Reshaping a nanobody against ribosomal protein L18e

The nanobody in this example covers a surface of archaeal 50S ribosomal protein L18e, from Candidatus Bathyarchaeota, where helices lie beside the target's C-terminal strand. Lysine and arginine side chains mingle there with exposed hydrophobic ones.

Target sequence: MSRSPELRSRAARKVLLAVEESAKHSRFWKSVEEILSKSRSRRAEVNIGKIARLTKPGDKIVVPGKVLGGGSIKHAVTVAALSFSSTALNKLRAAGCNVMQIDEFAKVEPKGSGVKIIV

Starting nanobody: QVQLVESGGGVVQTGDSLMLSCTVSGHTLSKINVGWFRQTPRKQREFVAAIRALFGEPIYGNSVKGRFTVSRDNAKNMVYLRMNSLKPEDTAVYFCAVSEVLNVNVYPPEEYDYWGQGTQVTVSS

The predicted pose of the binder on its target:
């Protein structure tokens, strides 16, 4: 399934609306909201190698941007992001990671307790 | 790769002020948390102060609150610790450290990824 710039924009807007709602009740989600609002033109791009370096098995993280496939990861984490490259998805799933959109993740972790923000 | 160099340590008298600097190379200050820790030979590293990524929110340990100020200059890639009203108990090696996890708990030293070599501060009675 291909993604156009317009489709990515709509996905980002859906995430921003969900994060805005969650931010009313969570300092964590307020931080994510502020990052997303201020980084609209310069979204974070984070390689899986950086995720691997900054996490331990079982960690949960939010990337307020795109996850790219550079590097490798050998342990399972939960990763929520705006988008993932196909290479990143393949590598994350091969390592047993849970991969989701930020709006899906906000439903599962409404307070964001213990969740890391990586940019 | 990230490198940290502390400077500005020295020997001072009780009540004096001193400013420490941490030069950060290999990263952008807005994307990292920078913490200051201190250590005496018989104790574990004690949290002193930190400055958060992005907006630069300062955080202070209880023993230094009101006396120390942390700040940064993003253009120079430098973080400062101004220490006022120094006491003999402030005698220690002071370290700066970096964490790339934006919302990290800044208090535990194990949350930091990169460390400087340290600078000695000695406060005489």
């Amino acid at each position: 399934m291909s993604r156009s710039p317009e489709l990515r924009s709509r996905a980002a807007r859906k995430v921003l609306l969900a994060v805005e709602e969650s931010a009313k009740h969570s300092r964590f989600w307020k931080s994510v909201e502020e990052i997303l609002s201020k980084s609209r033109s310069r979204r974070a791009e984070v390689n899986i190698g950086k995720i691997a370096r900054l996490t331990k098995p079982g960690d949960k993280i939010v990337v307020p941007g795109k996850v790219l496939g550079g590097g490798s990861i050998k342990h399972a984490v939960t990763v929520a992001a705006l988008s993932f490259s196909s290479t990143a998805l393949n590598k994350l799933r091969a390592a047993g990671c849970n991969v989701m959109q930020i709006d899906e993740f906000a439903k599962v972790e409404p307070k964001g307790s213990g969740v890391k923000i990586i940019v | 790769q990230v490198q940290l160099v502390e400077s500005g340590g020295g020997v001072v008298q009780t009540g004096d002020s001193l400013m420490l600097s941490c030069t950060v190379s290999g990263h952008t200050l807005s994307k990292i948390n920078v913490g200051w820790f201190r250590q005496t030979p018989r104790k574990q590293r004690e949290f002193v102060a930190a400055i958060r990524a992005l907006f630069g929110e300062p955080i202070y340990g209880n023993s230094v609150k009101g006396r120390f100020t942390v700040s940064r200059d993003n253009a120079k890639n430098m973080v400062y610790l101004r220490m006022n009203s120094l006491k003999p108990e402030d005698t220690a090696v002071y370290f700066c450290a970096v964490s790339e996890v934006l919302n990290v708990n800044v208090y535990p030293p194990e949350e930091y990824d990169y460390w400087g070599q340290g600078t000695q501060v000695t406060v005489s009675s």

All structures here are computed, and each change in binding is a prediction model's assessment of the interface, not a measurement. Numbering runs sequentially along each chain, without an antibody scheme, and substitutions always refer to the binder.

At the start, the binder's CDR2 rests against a helix, L54 on target I35 and F55 on target K38. In CDR3, E100 forms salt bridges with target K50 and R53, and V101 lies against target L54 and K116. Binder L102 pairs backbone to backbone with target I117, while N103 hydrogen-bonds to the main chain of target V115 and I117. This nanobody is the first working design.

The first mutant combines V101I, L102I, N103D and D113L, and is predicted to weaken binding. I101 reaches target I118 and I102 keeps the backbone pairing, but D103, while gaining contact with target F28, loses the hydrogen bond to V115. The pose shifts, and binder E100 gives up its salt bridge to target K50. Aspartate lacks asparagine's side-chain hydrogen-bond donor, which may explain part of the decline.

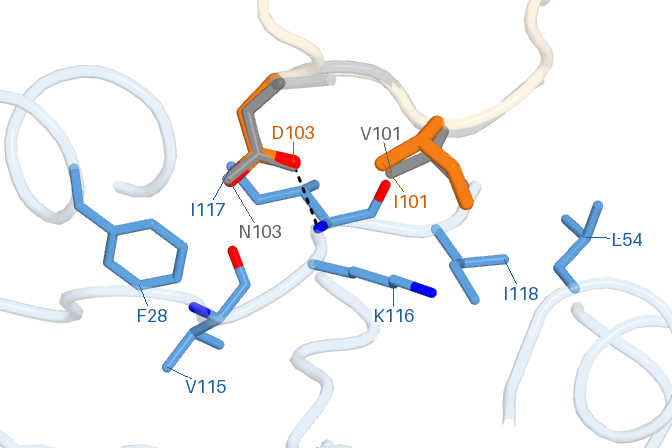
N103D and V101I near target F28, L54 and V115 to I118, with old side chains gray, new ones orange and target residues blue. Only one of the repeated predictions is pictured each time, with dashes for its possible hydrogen bonds; the text counts only contacts that most of the models share.

With L54I, L102P and D113N, computed binding goes down sharply. The complex cannot be modelled reliably, so the new contacts are unknown. Proline is a likely culprit: it has no backbone NH and restricts the chain just where the binder pairs with target I117.

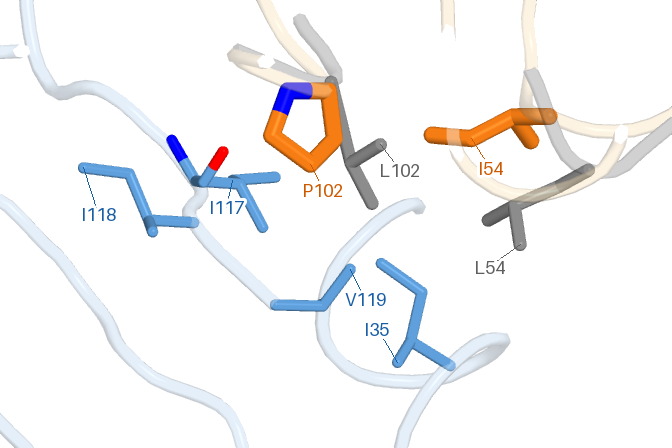
L102P and L54I, overlaid on the earlier pose, with target I35 and I117 to V119.

The pair F55H and E100Y is predicted to diminish binding greatly. It removes the phenylalanine beside target K38 and the carboxylate that engaged target K50 and R53. No dependable pose emerges to show whether either replacement finds a partner.

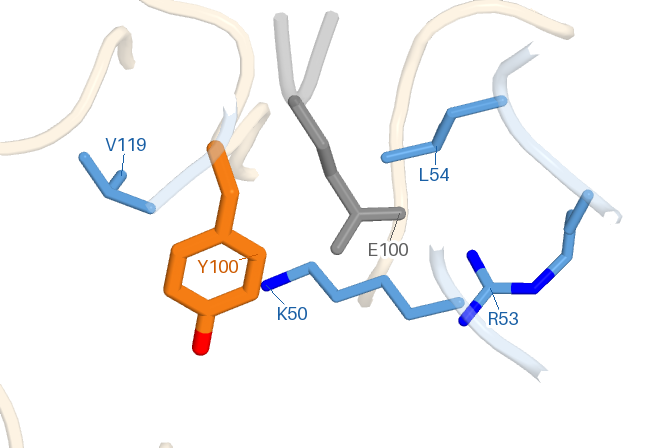
E100Y with target K50, R53, L54 and V119.

F55D, V101M and N103W together are predicted to be strongly deleterious. The placement of the binder becomes uncertain. Tryptophan is probably too bulky to reproduce the bonds from N103 to the target backbone, though the altered contacts at binder positions 55 and 101 could also matter.

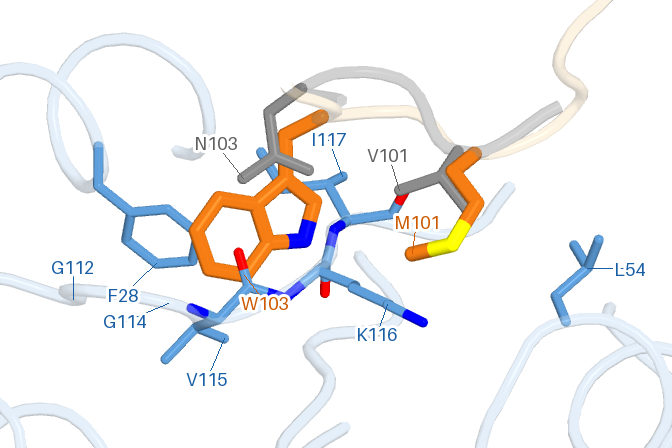
N103W and V101M, superimposed on the earlier pose, with target F28, L54 and V115 to I117.

Introducing F55R and L102V is predicted to strengthen binding. Where F55 leaned on target K38, R55 forms a salt bridge with E34 on the same helix. V102 preserves the backbone pairing with target I117 and the contacts with I117 and V119, and its β-branched shape suits an extended strand. Either substitution could supply the gain, and both enter the working design.

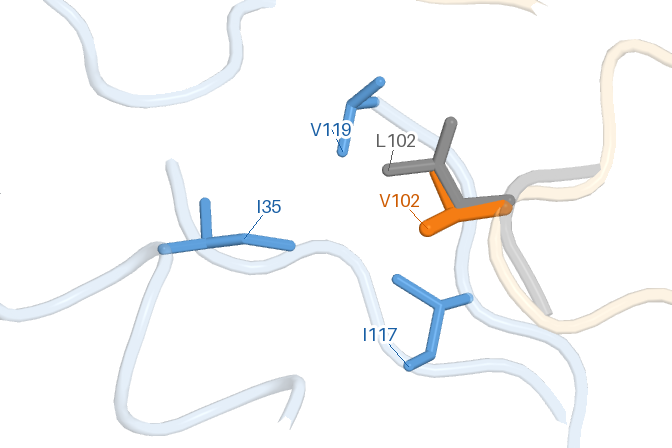
L102V with target I35, I117 and V119.

Computed binding falls steeply for L54I, R55K, N103L and Y114I, which leave no trustworthy model of the complex. Leucine cannot make the side-chain hydrogen bonds of N103, and isoleucine cannot replace the one that Y114 makes to target R53 in the working design. Lysine keeps the charge at position 55, but has less reach than arginine.

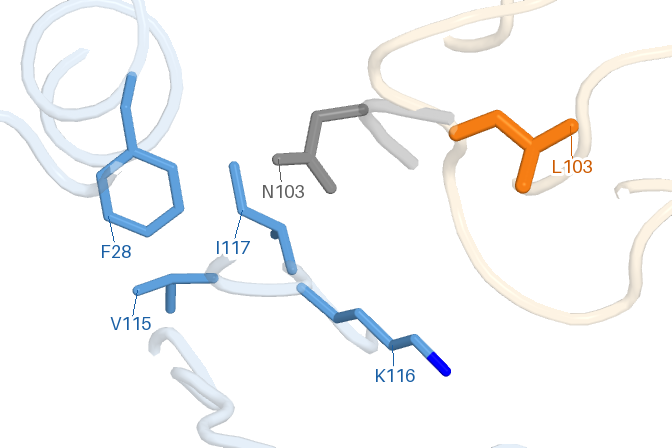
N103L, placed on the earlier pose, with target F28 and V115 to I117.

The next mutant carries L54M, V101M, V102W and N103V, and is predicted to weaken binding severely. Its pose is unresolved. The whole stretch of CDR3 along the target strand changes at once, and plausibly the large indole crowds target I117 and V119 while V103 forfeits the asparagine's hydrogen bonds.

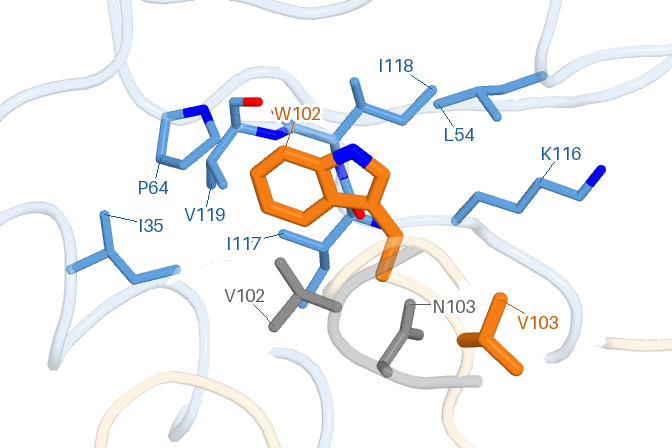
V102W and N103V, overlaid on the earlier pose, with target I35, L54 and K116 to V119.

K31M, G56D and E100F are predicted to boost binding. F100 gives up the salt bridges to target K50 and R53, but lies against K50 and V119 and forms a backbone hydrogen bond with V119. In CDR1, M31 adds target I35 to the V119 contact that lysine made, while D56 has no consistent partner. The pose shifts, bringing binder H27 onto target V119 and binder L54 onto target S31. It also breaks the bond from binder Y114 to target R53 and puts binder R55 near the like-charged target R27.

Hydrophobic packing and longer backbone pairing appear to outweigh these costs, remembering that much of a lysine side chain is hydrocarbon. All three substitutions are carried forward.

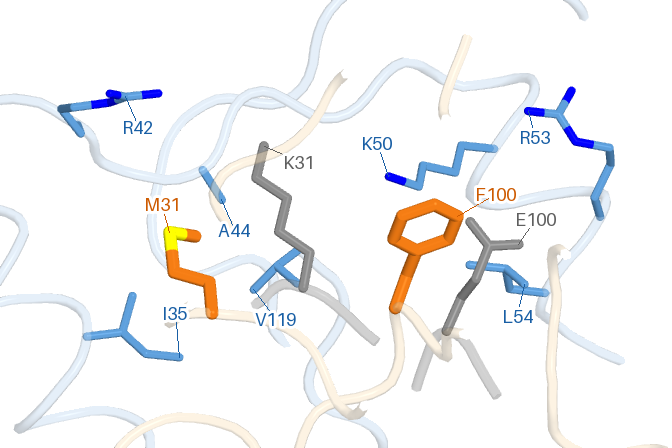
E100F and K31M with target I35, R42, A44, K50, R53, L54 and V119.

For F100V, V101A and D113T, computed binding drops by a wide margin and no convincing pose remains. Binder D113 only grazed the target, so the likelier cause is the shrinking of the side chains that covered target K50, V119 and K116.

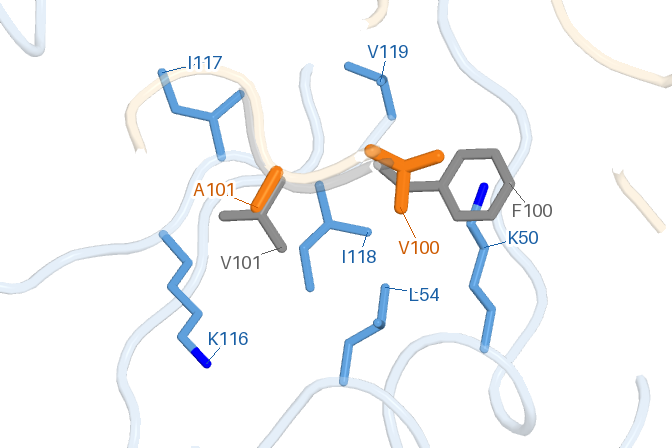
F100V and V101A with target K50, L54 and K116 to V119.

The combination H27V, L54I, S99T and Y107E is predicted to be beneficial. I54 retains target S31 and I35 and adds E34. Binder S30 and A53 gain hydrogen bonds involving the backbone with target K38, and R55 trades its salt bridge to target E34 for a bond of that kind. Binder M31 leaves target V119 and settles against S39 and A44.

V27 loses the histidine's contact with target V119, and neither T99 nor E107 touches the target consistently, so any contribution from them is probably indirect. This mutant becomes the working design. It also shows that L54I, present in two earlier mutants with weaker predicted binding, can be accommodated.

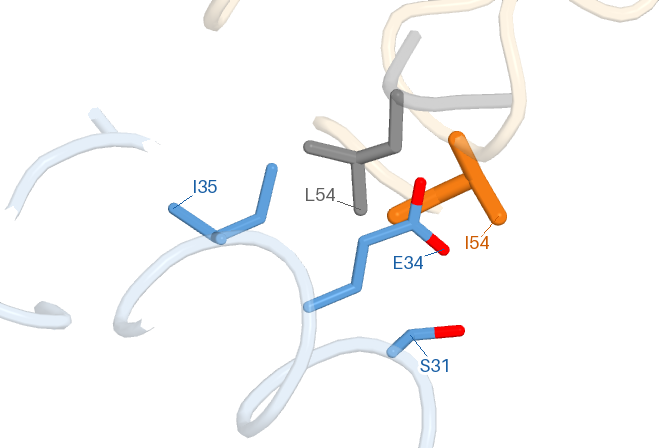
L54I with target S31, E34 and I35.

M31K, R52V, F100E and V102L are predicted to diminish binding markedly, and the binder cannot be placed with confidence. Three of these restore starting residues, undoing the methionine against target S39 and A44, the ring against K50 and V119, and the valine by I35 and I117. Binder R52 had no regular target contact, though it might support the loops.

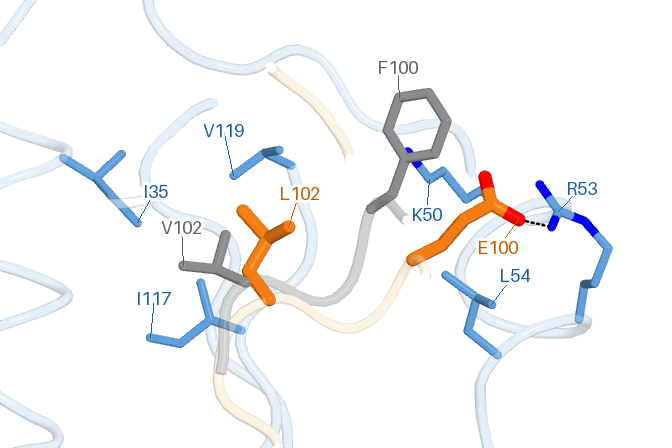
F100E and V102L with target I35, K50, R53, L54, I117 and V119.

With T28Y, I54G, F100Y and Y114D, predicted binding is far weaker. Y28 gains contact with target R42, but glycine strips away the side chain that covered target S31, E34 and I35. Y100 keeps its backbone bond to target V119 without packing against it, and D114 makes no steady contact. Binder S30 and A53 lose their bonds to target K38. A new bond from G54 to K38 and the return of R55's salt bridge evidently do not compensate.

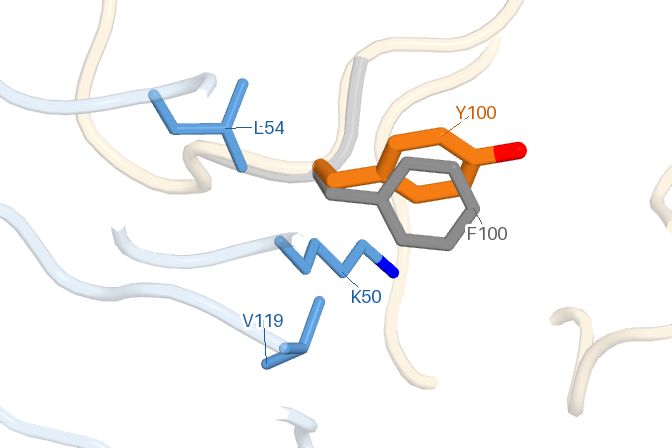
F100Y with target K50, L54 and V119.

S30K, I32D, I54T and N103V are likewise predicted to be highly deleterious. No reliable structure results, but the chemistry suggests two mismatches. Threonine brings a hydroxyl to the hydrophobic contact with target I35, and valine removes the amide that bonded to the target strand.

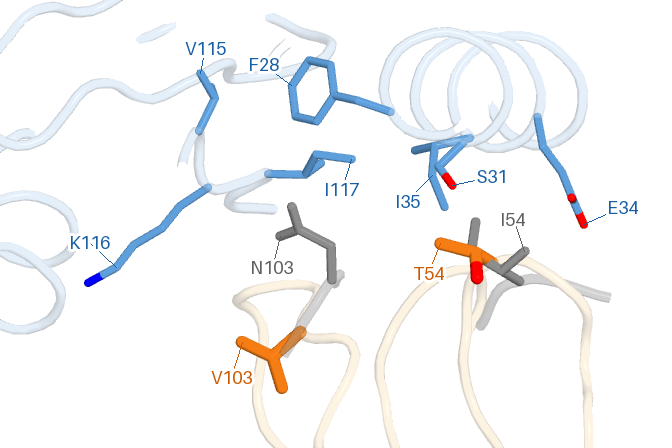
I54T and N103V, superimposed on the earlier pose, with target F28, S31, E34, I35 and V115 to I117.

Computed binding goes down heavily with V101P and Y114R, and the pose is again uncertain. Proline may distort CDR3 between the residues that pair with target V119 and I117. Arginine at binder position 114 would also bring positive charge close to target R53.

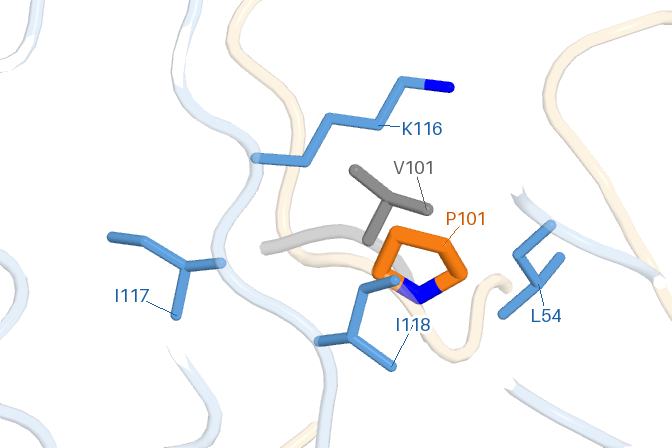
V101P, placed on the earlier pose, with target L54 and K116 to I118.

D113Q with Y114W is predicted to be neutral. Slight touches on target L54 and R53 become fuller contacts, made by Q113 and W114 respectively. Extra contact at this edge of the interface seems to add little, and the working design stays as it is.

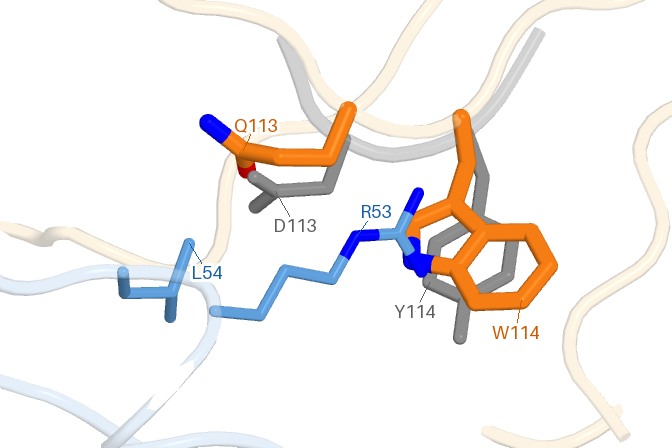
D113Q and Y114W with target R53 and L54.

A mutant bearing T28Y, F100N, V101A and D113L is predicted to weaken binding greatly. The pose shifts, N100 loses the backbone bond to target V119, and both N100 and A101 merely brush the target. Y28 meets target R42 and L113 meets K50, but these peripheral gains apparently cannot replace the central packing.

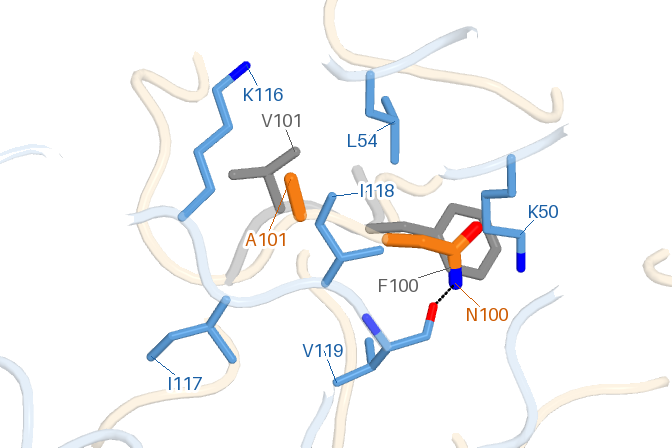
F100N and V101A with target K50, L54 and K116 to V119.

T28F and F100A also bring a large fall in computed binding. F28 rests against target R42, and A100 keeps both its backbone bond and its contact with target V119. The conspicuous loss is the ring against target K50, suggesting that backbone pairing alone is not enough, although a cost from F28 cannot be excluded.

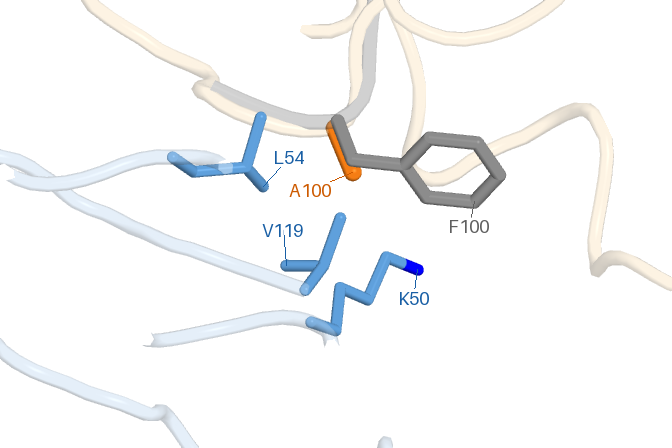
F100A with target K50, L54 and V119.

M31L, A53L, I54L and R55G are predicted to diminish binding substantially. Binder L54 touches the same residues as isoleucine did, and L53 adds target I35. However, L31 only skims the target, G55 loses the hydrogen bond to target E34, and binder S30 lets go of target K38. A looser hold on this helix is a plausible explanation.

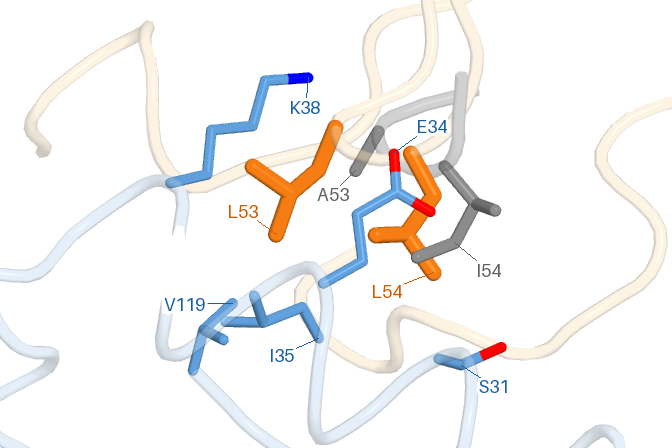
I54L and A53L with target S31, E34, I35, K38 and V119.

The best design overall therefore carries H27V, K31M, L54I, F55R, G56D, S99T, E100F, L102V and Y107E. It is predicted to bind far more strongly than the starting nanobody, with a confidently modelled interface.

Final nanobody: QVQLVESGGGVVQTGDSLMLSCTVSGVTLSMINVGWFRQTPRKQREFVAAIRAIRDEPIYGNSVKGRFTVSRDNAKNMVYLRMNSLKPEDTAVYFCAVTFVVNVNVEPPEEYDYWGQGTQVTVSS

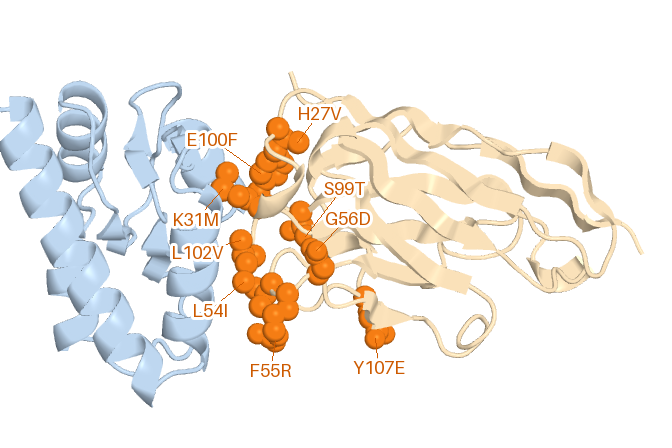
The whole final complex, with the target pale blue, the binder pale orange and side chains that differ from the start as orange spheres.

For this target, the predictions favor a CDR3 that pairs with the C-terminal strand and covers the side chains beside it. That means phenylalanine at binder position 100 against target K50 and V119, compact valines at 101 and 102, and asparagine at 103 to bond with the backbone of target V115 and I117. Around the neighboring helix, they favor methionine at binder position 31 against target S39 and A44, isoleucine at 54 over target I35, and arginine at 55 beside target E34, with binder S30 and A53 bonding to target K38.

Because the substitutions came in groups, these preferences are inferences. The predictions argue against proline in the pairing segment, small residues at binder positions 54 and 100, and loss of the amide at 103. Added bulk at the rim, at binder positions 28, 113 and 114, is not expected to make up for a weakened core.